# Fitting a minibinder to a helical face of ribose 5-phosphate isomerase B

The surface covered by this 84-residue minibinder was a hydrophobic patch with a charged rim, formed by two helices and their adjoining loops on ribose 5-phosphate isomerase B from Clostridia incertae sedis. Nothing was measured: all structures and effects on binding were computed.

Target sequence: MKIAVASDHAGYDYRQMLKEYLLSLGHEVEDFGCPDKSSCDYPTFGRRAARAVQSGECERGVLVCGTGFGISLSANRLEGIRCVNATDALTVRLSRLHNNSNMISLGARVIGEEEAKFLLDTFLQTPFEGGRHARRIALIDDKTI

Starting binder: GRMSERELRRRVKELLKELEEALEEAEREGMDEEFINALRWDIQFFKKYIKRVRNYRMLEELYEEMESDVEKYRERVRESKARQ

Backbone model:
Amino acid sequence: MKIAVASDHAGYDYRQMLKEYLLSLGHEVEDFGCPDKSSCDYPTFGRRAARAVQSGECERGVLVCGTGFGISLSANRLEGIRCVNATDALTVRLSRLHNNSNMISLGARVIGEEEAKFLLDTFLQTPFEGGRHARRIALIDDKTI
Amino acid sequence: GRMSERELRRRVKELLKELEEALEEAEREGMDEEFINALRWDIQFFKKYIKRVRNYRMLEELYEEMESDVEKYRERVRESKARQ
């Protein structure tokens, strides 16, 4: 699977750890930054990764910032992006089954590395159920409602 | 009506055993590798998640998800057996 990754400076080291983990599982990873630990703006890098998912260049995306919230807010501004804040594995599982989430965000200052791997495994291995859920999630971008 | 936390945890353990039994049966029936691997992942997921439950509401949500999951896998196994 081709996976987009991005973070701000708070998530820099954390992103490297996740990238190494994804590569060890045999995925392709496209890294959208940020380039170093210097202070940077999460919307810039979050949107780059989200555009790659939106276009279909990458199938899924993984975003990291201090809490995970800011970068996910930025990604969700793009039509067709369904980024969820990964804090609990059961809700990540349900976001895949029911909401066809295509991106997750993680808080580097909140979620430990072993938990991050469990959340990521859950996100990548849980299918979308389709059916009635497909109709409902189509309404997310429906501007006529 | 509301189950105690102790009873709910017991029910969750029972559902985990049912998934493990469904896996054994699916393996005996020679069901496809994708189905077997999905069921194995779900068993691993629930085993790991049980250790992370911090309150009764989380335990209820886990129980409901496991009930649904057991029903789905057992139905698939029954359908496979009926086709043979």

The binder faced the patch with helices 2 and 3. Each round made several replacements together in the template, the best design up to that point.

## Around target D88, L90 and F118

Round 1 tried Y49I+E61K+E65P. Binder Y49 had hydrogen-bonded to target D88 and rested against A89, L90 and F118. Binder E61 had grazed target L90, while E65 lay against that leucine and formed a salt bridge with target R93. The variant's affinity was estimated to be far lower than the template's. No reliable binding mode emerged. Isoleucine cannot supply tyrosine's hydrogen bond, and proline may have distorted helix 3.

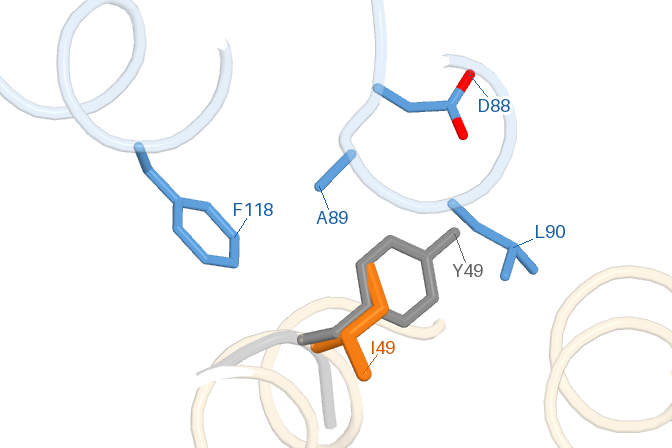
Y49I beside target D88, A89, L90 and F118, with the old side chain gray, the new one orange and target residues blue. Here and below, any dashes link polar atoms that lie close in one sampled model; the description keeps to bonds found in a majority of the models.

Round 2 changed the same neighbors of target D88, L90 and R93 with Y49N+E61T+E65K. Much weaker binding was computed, and the binder's placement was uncertain. Asparagine offers little hydrophobic surface, and lysine would probably repel target R93.

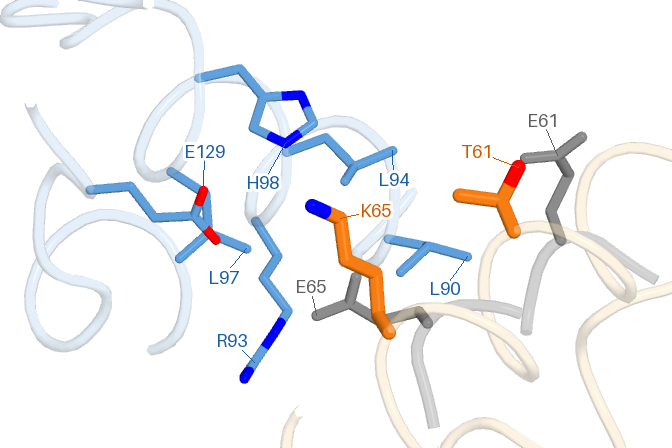
E65K and E61T near target L90, R93 and L94.

In round 3, L19A+A22L+K48E altered two helix 1 residues without lasting target contacts, plus a lysine that leaned on target F118. The set was predicted to weaken affinity. Binder E48 still met F118, but E65 lost its packing against target R93. The helix 1 replacements may have shifted the binder's own fold.

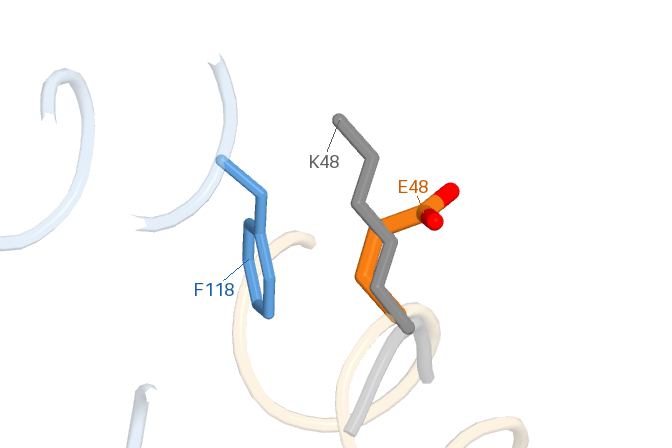
K48E beside target F118.

Round 4, Y49R+R52K+E61D, replaced the tyrosine, the glutamate near target L90, and R52, which had paired with target E115 and lain against F118. Estimated affinity fell far below the template's, with no dependable complex. Arginine could in principle pair with target D88, but likely suited the nonpolar surface next to it poorly.

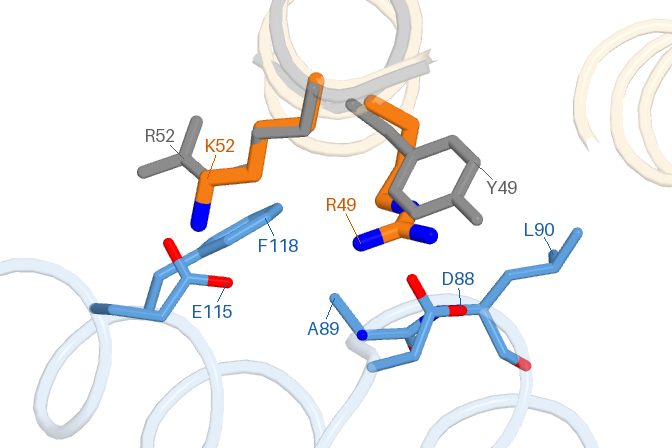
Y49R and R52K laid onto the template's pose, near target D88, E115 and F118.

Round 5 introduced Y49R+M58S+L62F. Alongside the tyrosine, binder M58 had brushed target D88, and L62 had brushed target L90. The calculation gave much weaker binding and no settled orientation. A ring at position 62 evidently did not make up for the other changes.

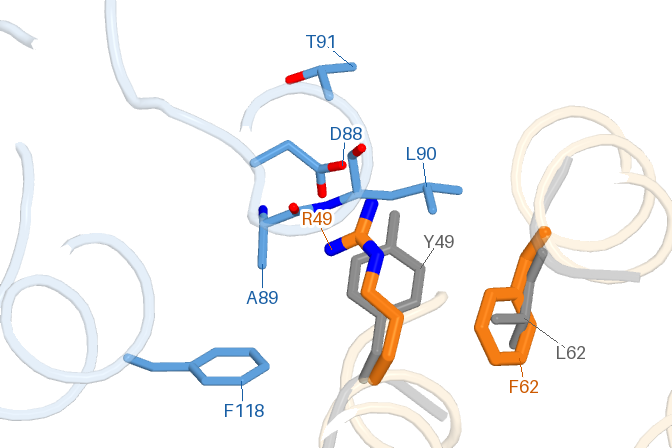
Y49R and L62F laid onto the template's pose, near target D88, L90 and T91.

Round 6 combined Y49R+R52K+L62F, at positions that had touched target D88, E115 and L90, respectively. This was predicted to weaken affinity sharply, and the binder again could not be placed reliably. Y49R was common to rounds 4 to 6, making it the leading suspect, though it was never tested alone.

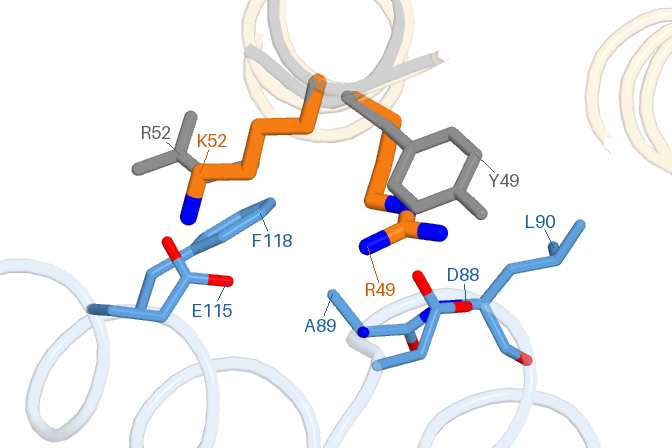
Y49R and R52K overlaid on the template's pose, with target D88, L90, E115 and F118.

## Between the target's helices

Round 7 brought F45M+K48N+E61A. Binder F45 had spanned target A89, L90, R93, F118 and T122, with K48 at target F118 and E61 near L90. Affinity was estimated to be far below the template's, and no clear docking geometry remained. Flexible methionine, although hydrophobic, may have filled this site less well than a flat ring.

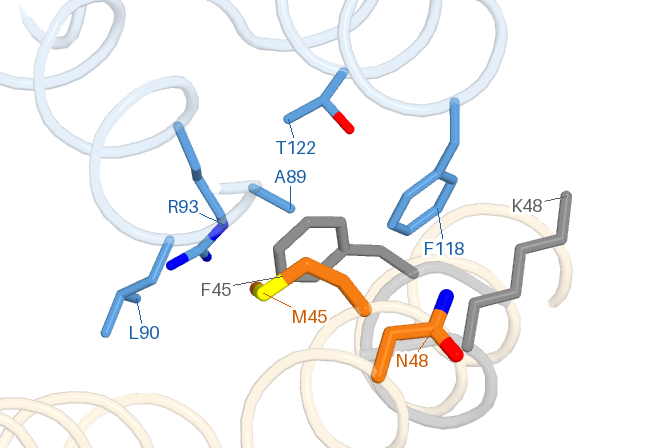
F45M and K48N with target A89, L90, R93, F118 and T122.

Round 8 tested W41H+F45L+K72G. Beside the central phenylalanine, binder W41 had covered target F118, D121, T122 and Q125, while K72 paired with target E129. Binding was computed to be much weaker, with no trustworthy arrangement. Smaller side chains presumably buried less surface, and glycine can neither form a salt bridge nor support a helix well.

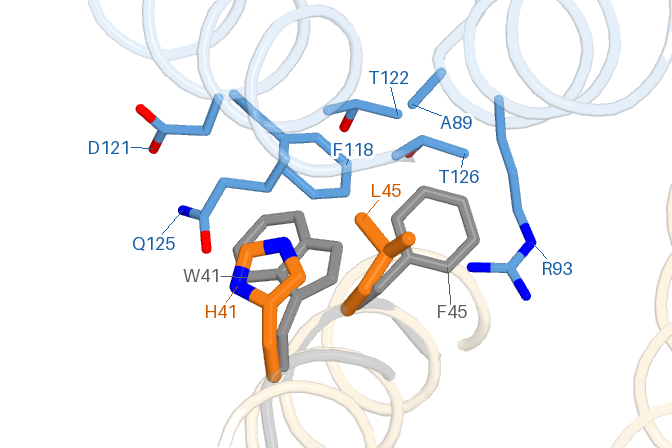
F45L and W41H laid onto the template's pose, near target F118, T122 and Q125.

## Along target R93 and L94

Round 9 made A38N+E61L+E65D. Binder A38 had lacked a steady partner, E61 had skimmed target L90, and E65 had paired with target R93. The set was predicted to improve affinity, and it became the template.

Binder L61 settled against target L90 and L94, D65 kept the salt bridge, and N38 just reached target P127. Elsewhere, binder F46 gained contact with target R93, M58 packed against L90, and R54 formed a salt bridge with D88, although R52 stopped packing against E115. Matching leucine to the target's leucines plausibly helped by burying nonpolar surface, but no replacement was isolated.

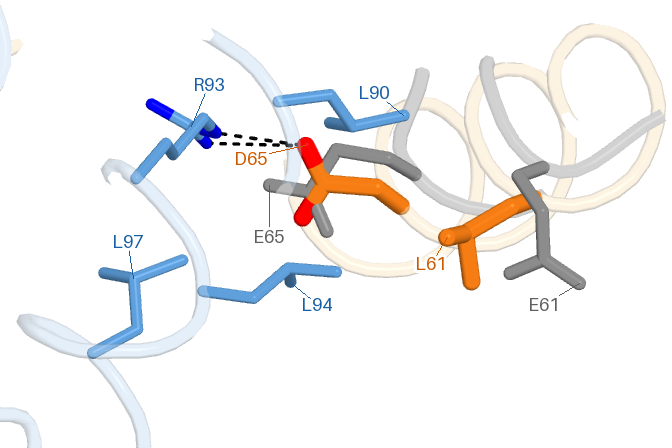
E65D and E61L with target L90, R93, L94 and L97.

Round 10 applied D42A+K48E+D69T. Both binder aspartates had formed salt bridges with target R93, and K48 had rested on target F118. The variant's affinity was estimated to be higher than the template's, so these replacements were also carried forward.

Binder T69 hydrogen-bonded to target R93, A42 touched it lightly, E48 stayed on F118, and D65 gained contact with target L94. With D65 already pairing with the arginine, the extra carboxylates may have cost more to strip of water than they returned. K48E had also appeared in round 3, with the opposite outcome, so its own effect remained unclear.

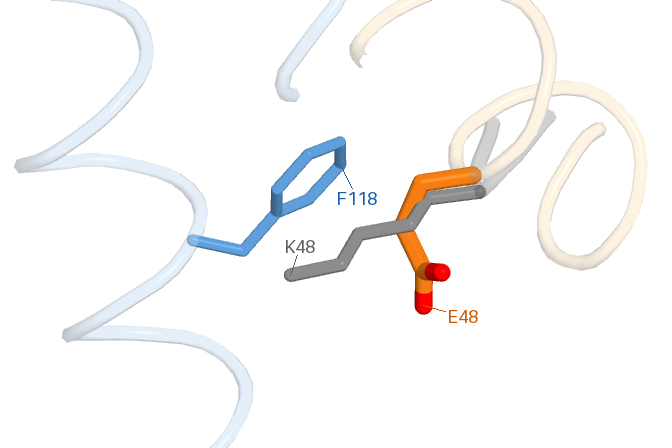
K48E next to target F118.

In round 11, W41S+R52M+D65W replaced a tryptophan now hydrogen-bonded to target T126, an arginine on target F118, and the aspartate paired with target R93. Much weaker binding was computed. Binder M52 kept F118 and W65 reached target L94 and H98, but S41 made only glancing contacts. Target R93 lost its salt bridge, its hydrogen bond from binder T69 and its packing with F46, while binder L61 left L94. The new tryptophan probably crowded its neighbors without compensating for the old one.

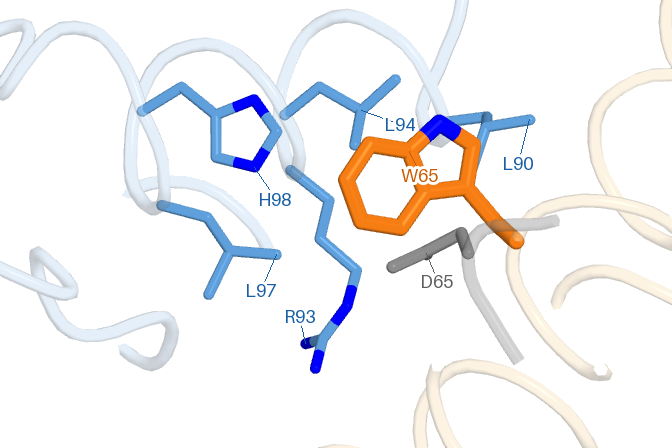
D65W among target L90, R93, L94 and H98.

## The central patch and its rim

Round 12 tried F45R+R54Q+L61E, replacing the central ring, the salt bridge partner of target D88, and the leucine on target L90 and L94. It was predicted to weaken affinity greatly. No convincing complex formed, plausibly because charges now faced hydrophobic surface, with binder R45 also close to target R93.

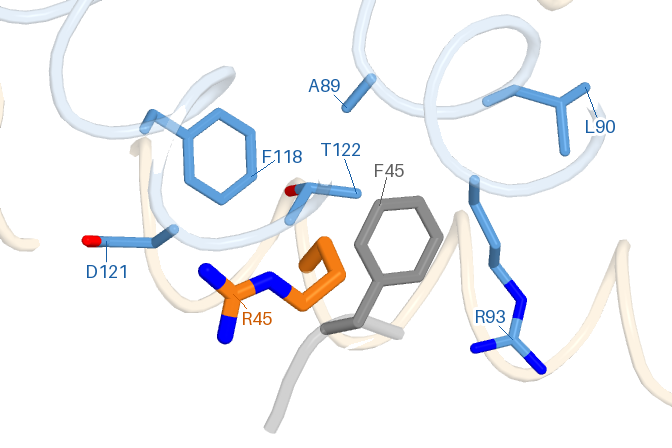
F45R with target L90, R93, F118 and D121.

Round 13, F45A+L61V+L62D, changed three binder residues around target L90. Affinity was estimated to be far lower than the template's, and the bound position was unresolved. Alanine likely left a gap between the target's helices, while aspartate may have destabilized binder helix 3.

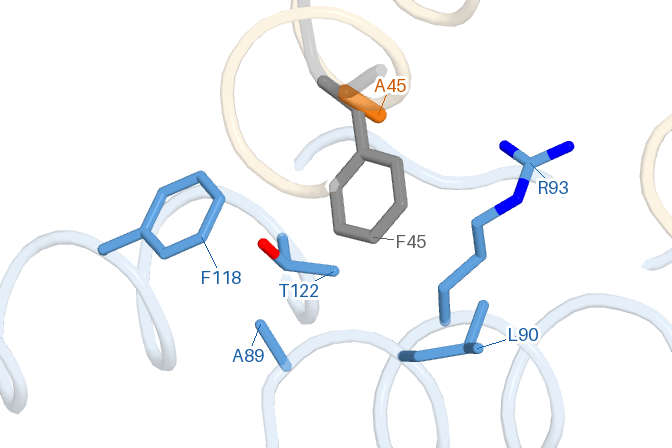
F45A laid onto the template's pose, with target A89, L90, R93, F118 and T122.

Round 14 introduced N38A+R52Y+L61R. Binder N38 had lain against target P127, R52 against F118, and L61 against L90 and L94. Binding was computed to be weaker. Binder Y52 covered target E115 and F118, but A38 only grazed P127 and R61 only grazed L90. Binder M58 and D65 also lost their packing on L90 and L94, respectively. Uncovering those leucines seemed to outweigh anything the tyrosine added.

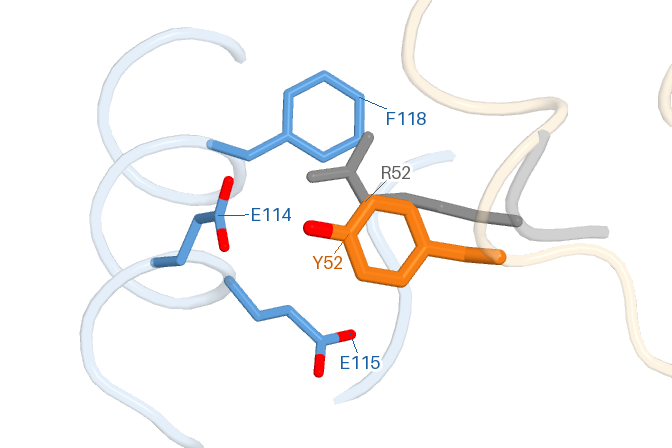
R52Y beside target E114, E115 and F118.

Round 15 made W41L+Y49K+K72S, at residues that had hydrogen-bonded to target T126 and D88 and paired with E129. The set was predicted to weaken affinity severely. The binder adopted a different pose, with L41 on target D36, K49 engaging target E30 and the backbone of D31, and S72 without a regular partner. Losing two aromatic side chains probably left too little to hold the original site.

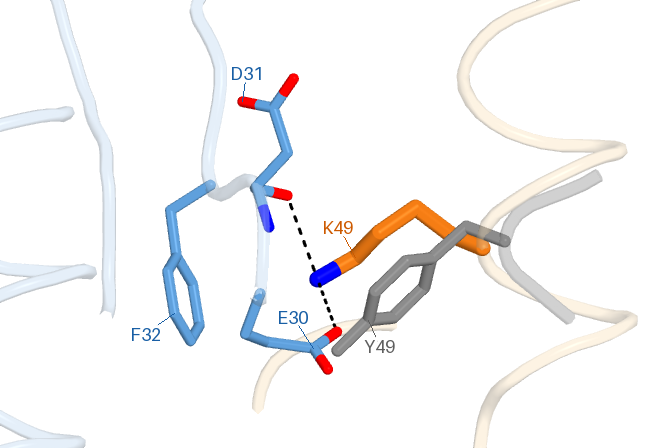
Y49K with the old binder laid onto the variant's pose, near target E30, D31 and F32.

Round 16 tested F45I+R52K+L62V, changing the central ring and the residues flanking it at target F118 and L90. Estimated affinity was far below the template's, with no well-defined pose. Although these replacements preserved charge and hydrophobicity, branched isoleucine may have been a poor match for the space a ring had filled.

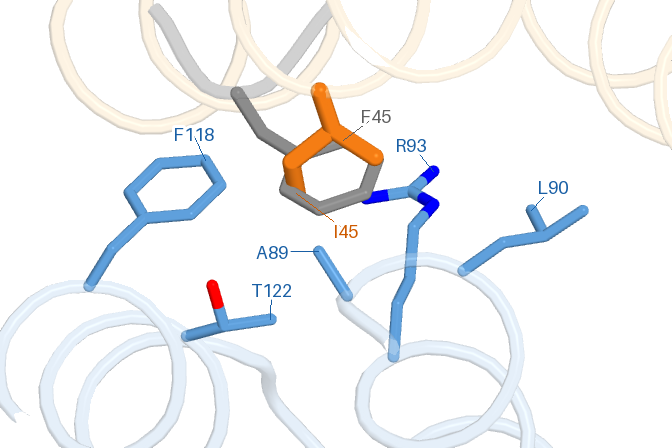
F45I among target A89, L90, R93, F118 and T122.

In round 17, N38S+F45D+F46W altered the contact with target P127, the central ring, and the phenylalanine against target R93. The model gave much weaker binding and no secure placement. Burying aspartate at position 45 would likely be costly, and the bulkier W46 did not rescue the variant.

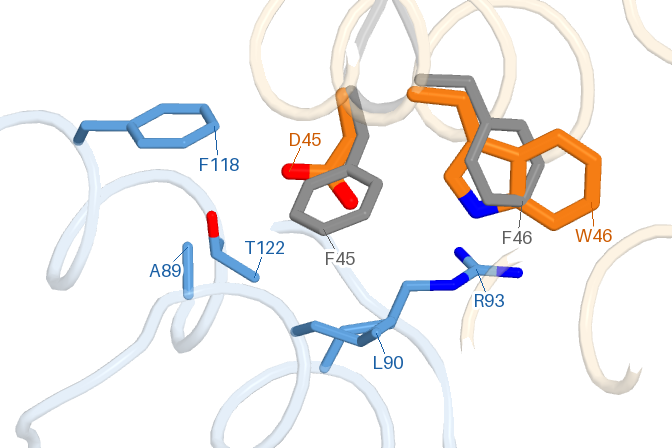
F45D and F46W laid onto the template's pose, near target L90, R93 and F118.

Round 18 brought F45E+R54E+M58A. Besides the central ring, it replaced binder R54, paired with target D88, and M58, resting on target L90. It was predicted to weaken affinity greatly, leaving no credible binding mode. Binder E45 would put charge on the nonpolar patch, and E54 would probably repel target D88.

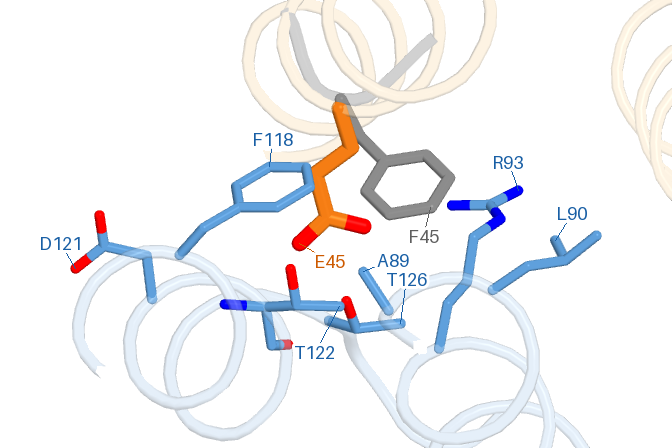
F45E laid onto the template's pose, with target L90, R93, F118 and T122.

## The whole interface

The best design came from round 10 and carried A38N+D42A+K48E+E61L+E65D+D69T. Its predicted binding was far better than the starting design's, and its interface was modelled with confidence.

Final binder: GRMSERELRRRVKELLKELEEALEEAEREGMDEEFINNLRWAIQFFKEYIKRVRNYRMLELLYEDMESTVEKYRERVRESKARQ

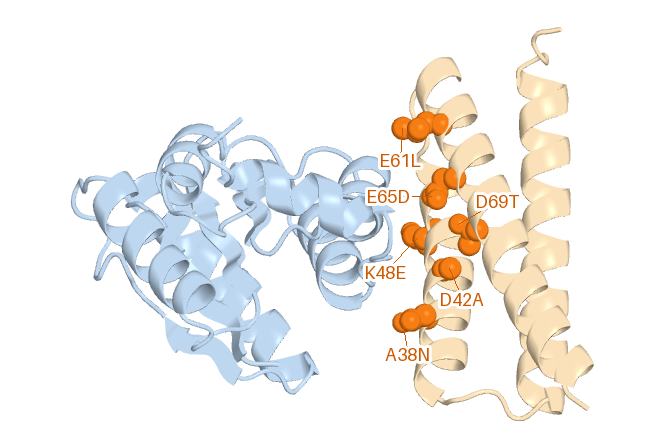
The final complex, with the target pale blue, the binder pale orange and side chains that differ from the start as orange spheres.

The predictions favor an aromatic stripe on binder helix 2: F45 between the target's helices, Y49 covering the patch while hydrogen-bonding to target D88, and W41 over target D121, T122 and Q125. Every variant that replaced one of these fared far worse, though always with other replacements present.

Around that stripe, they favor nonpolar side chains at binder positions 58 and 61, covering target L90 and L94. Target R93 appears best served by a mixture of the binder's acidic D65, neutral polar T69 and aromatic F46, with a small residue at position 42. At the rim, binder R54 and K72 complement target D88 and E129, while N38 meets P127. The predictions argue against shrinking the aromatic anchors, putting charge at positions 45, 49 or 61, and placing proline, a positive charge or a bulky ring at position 65.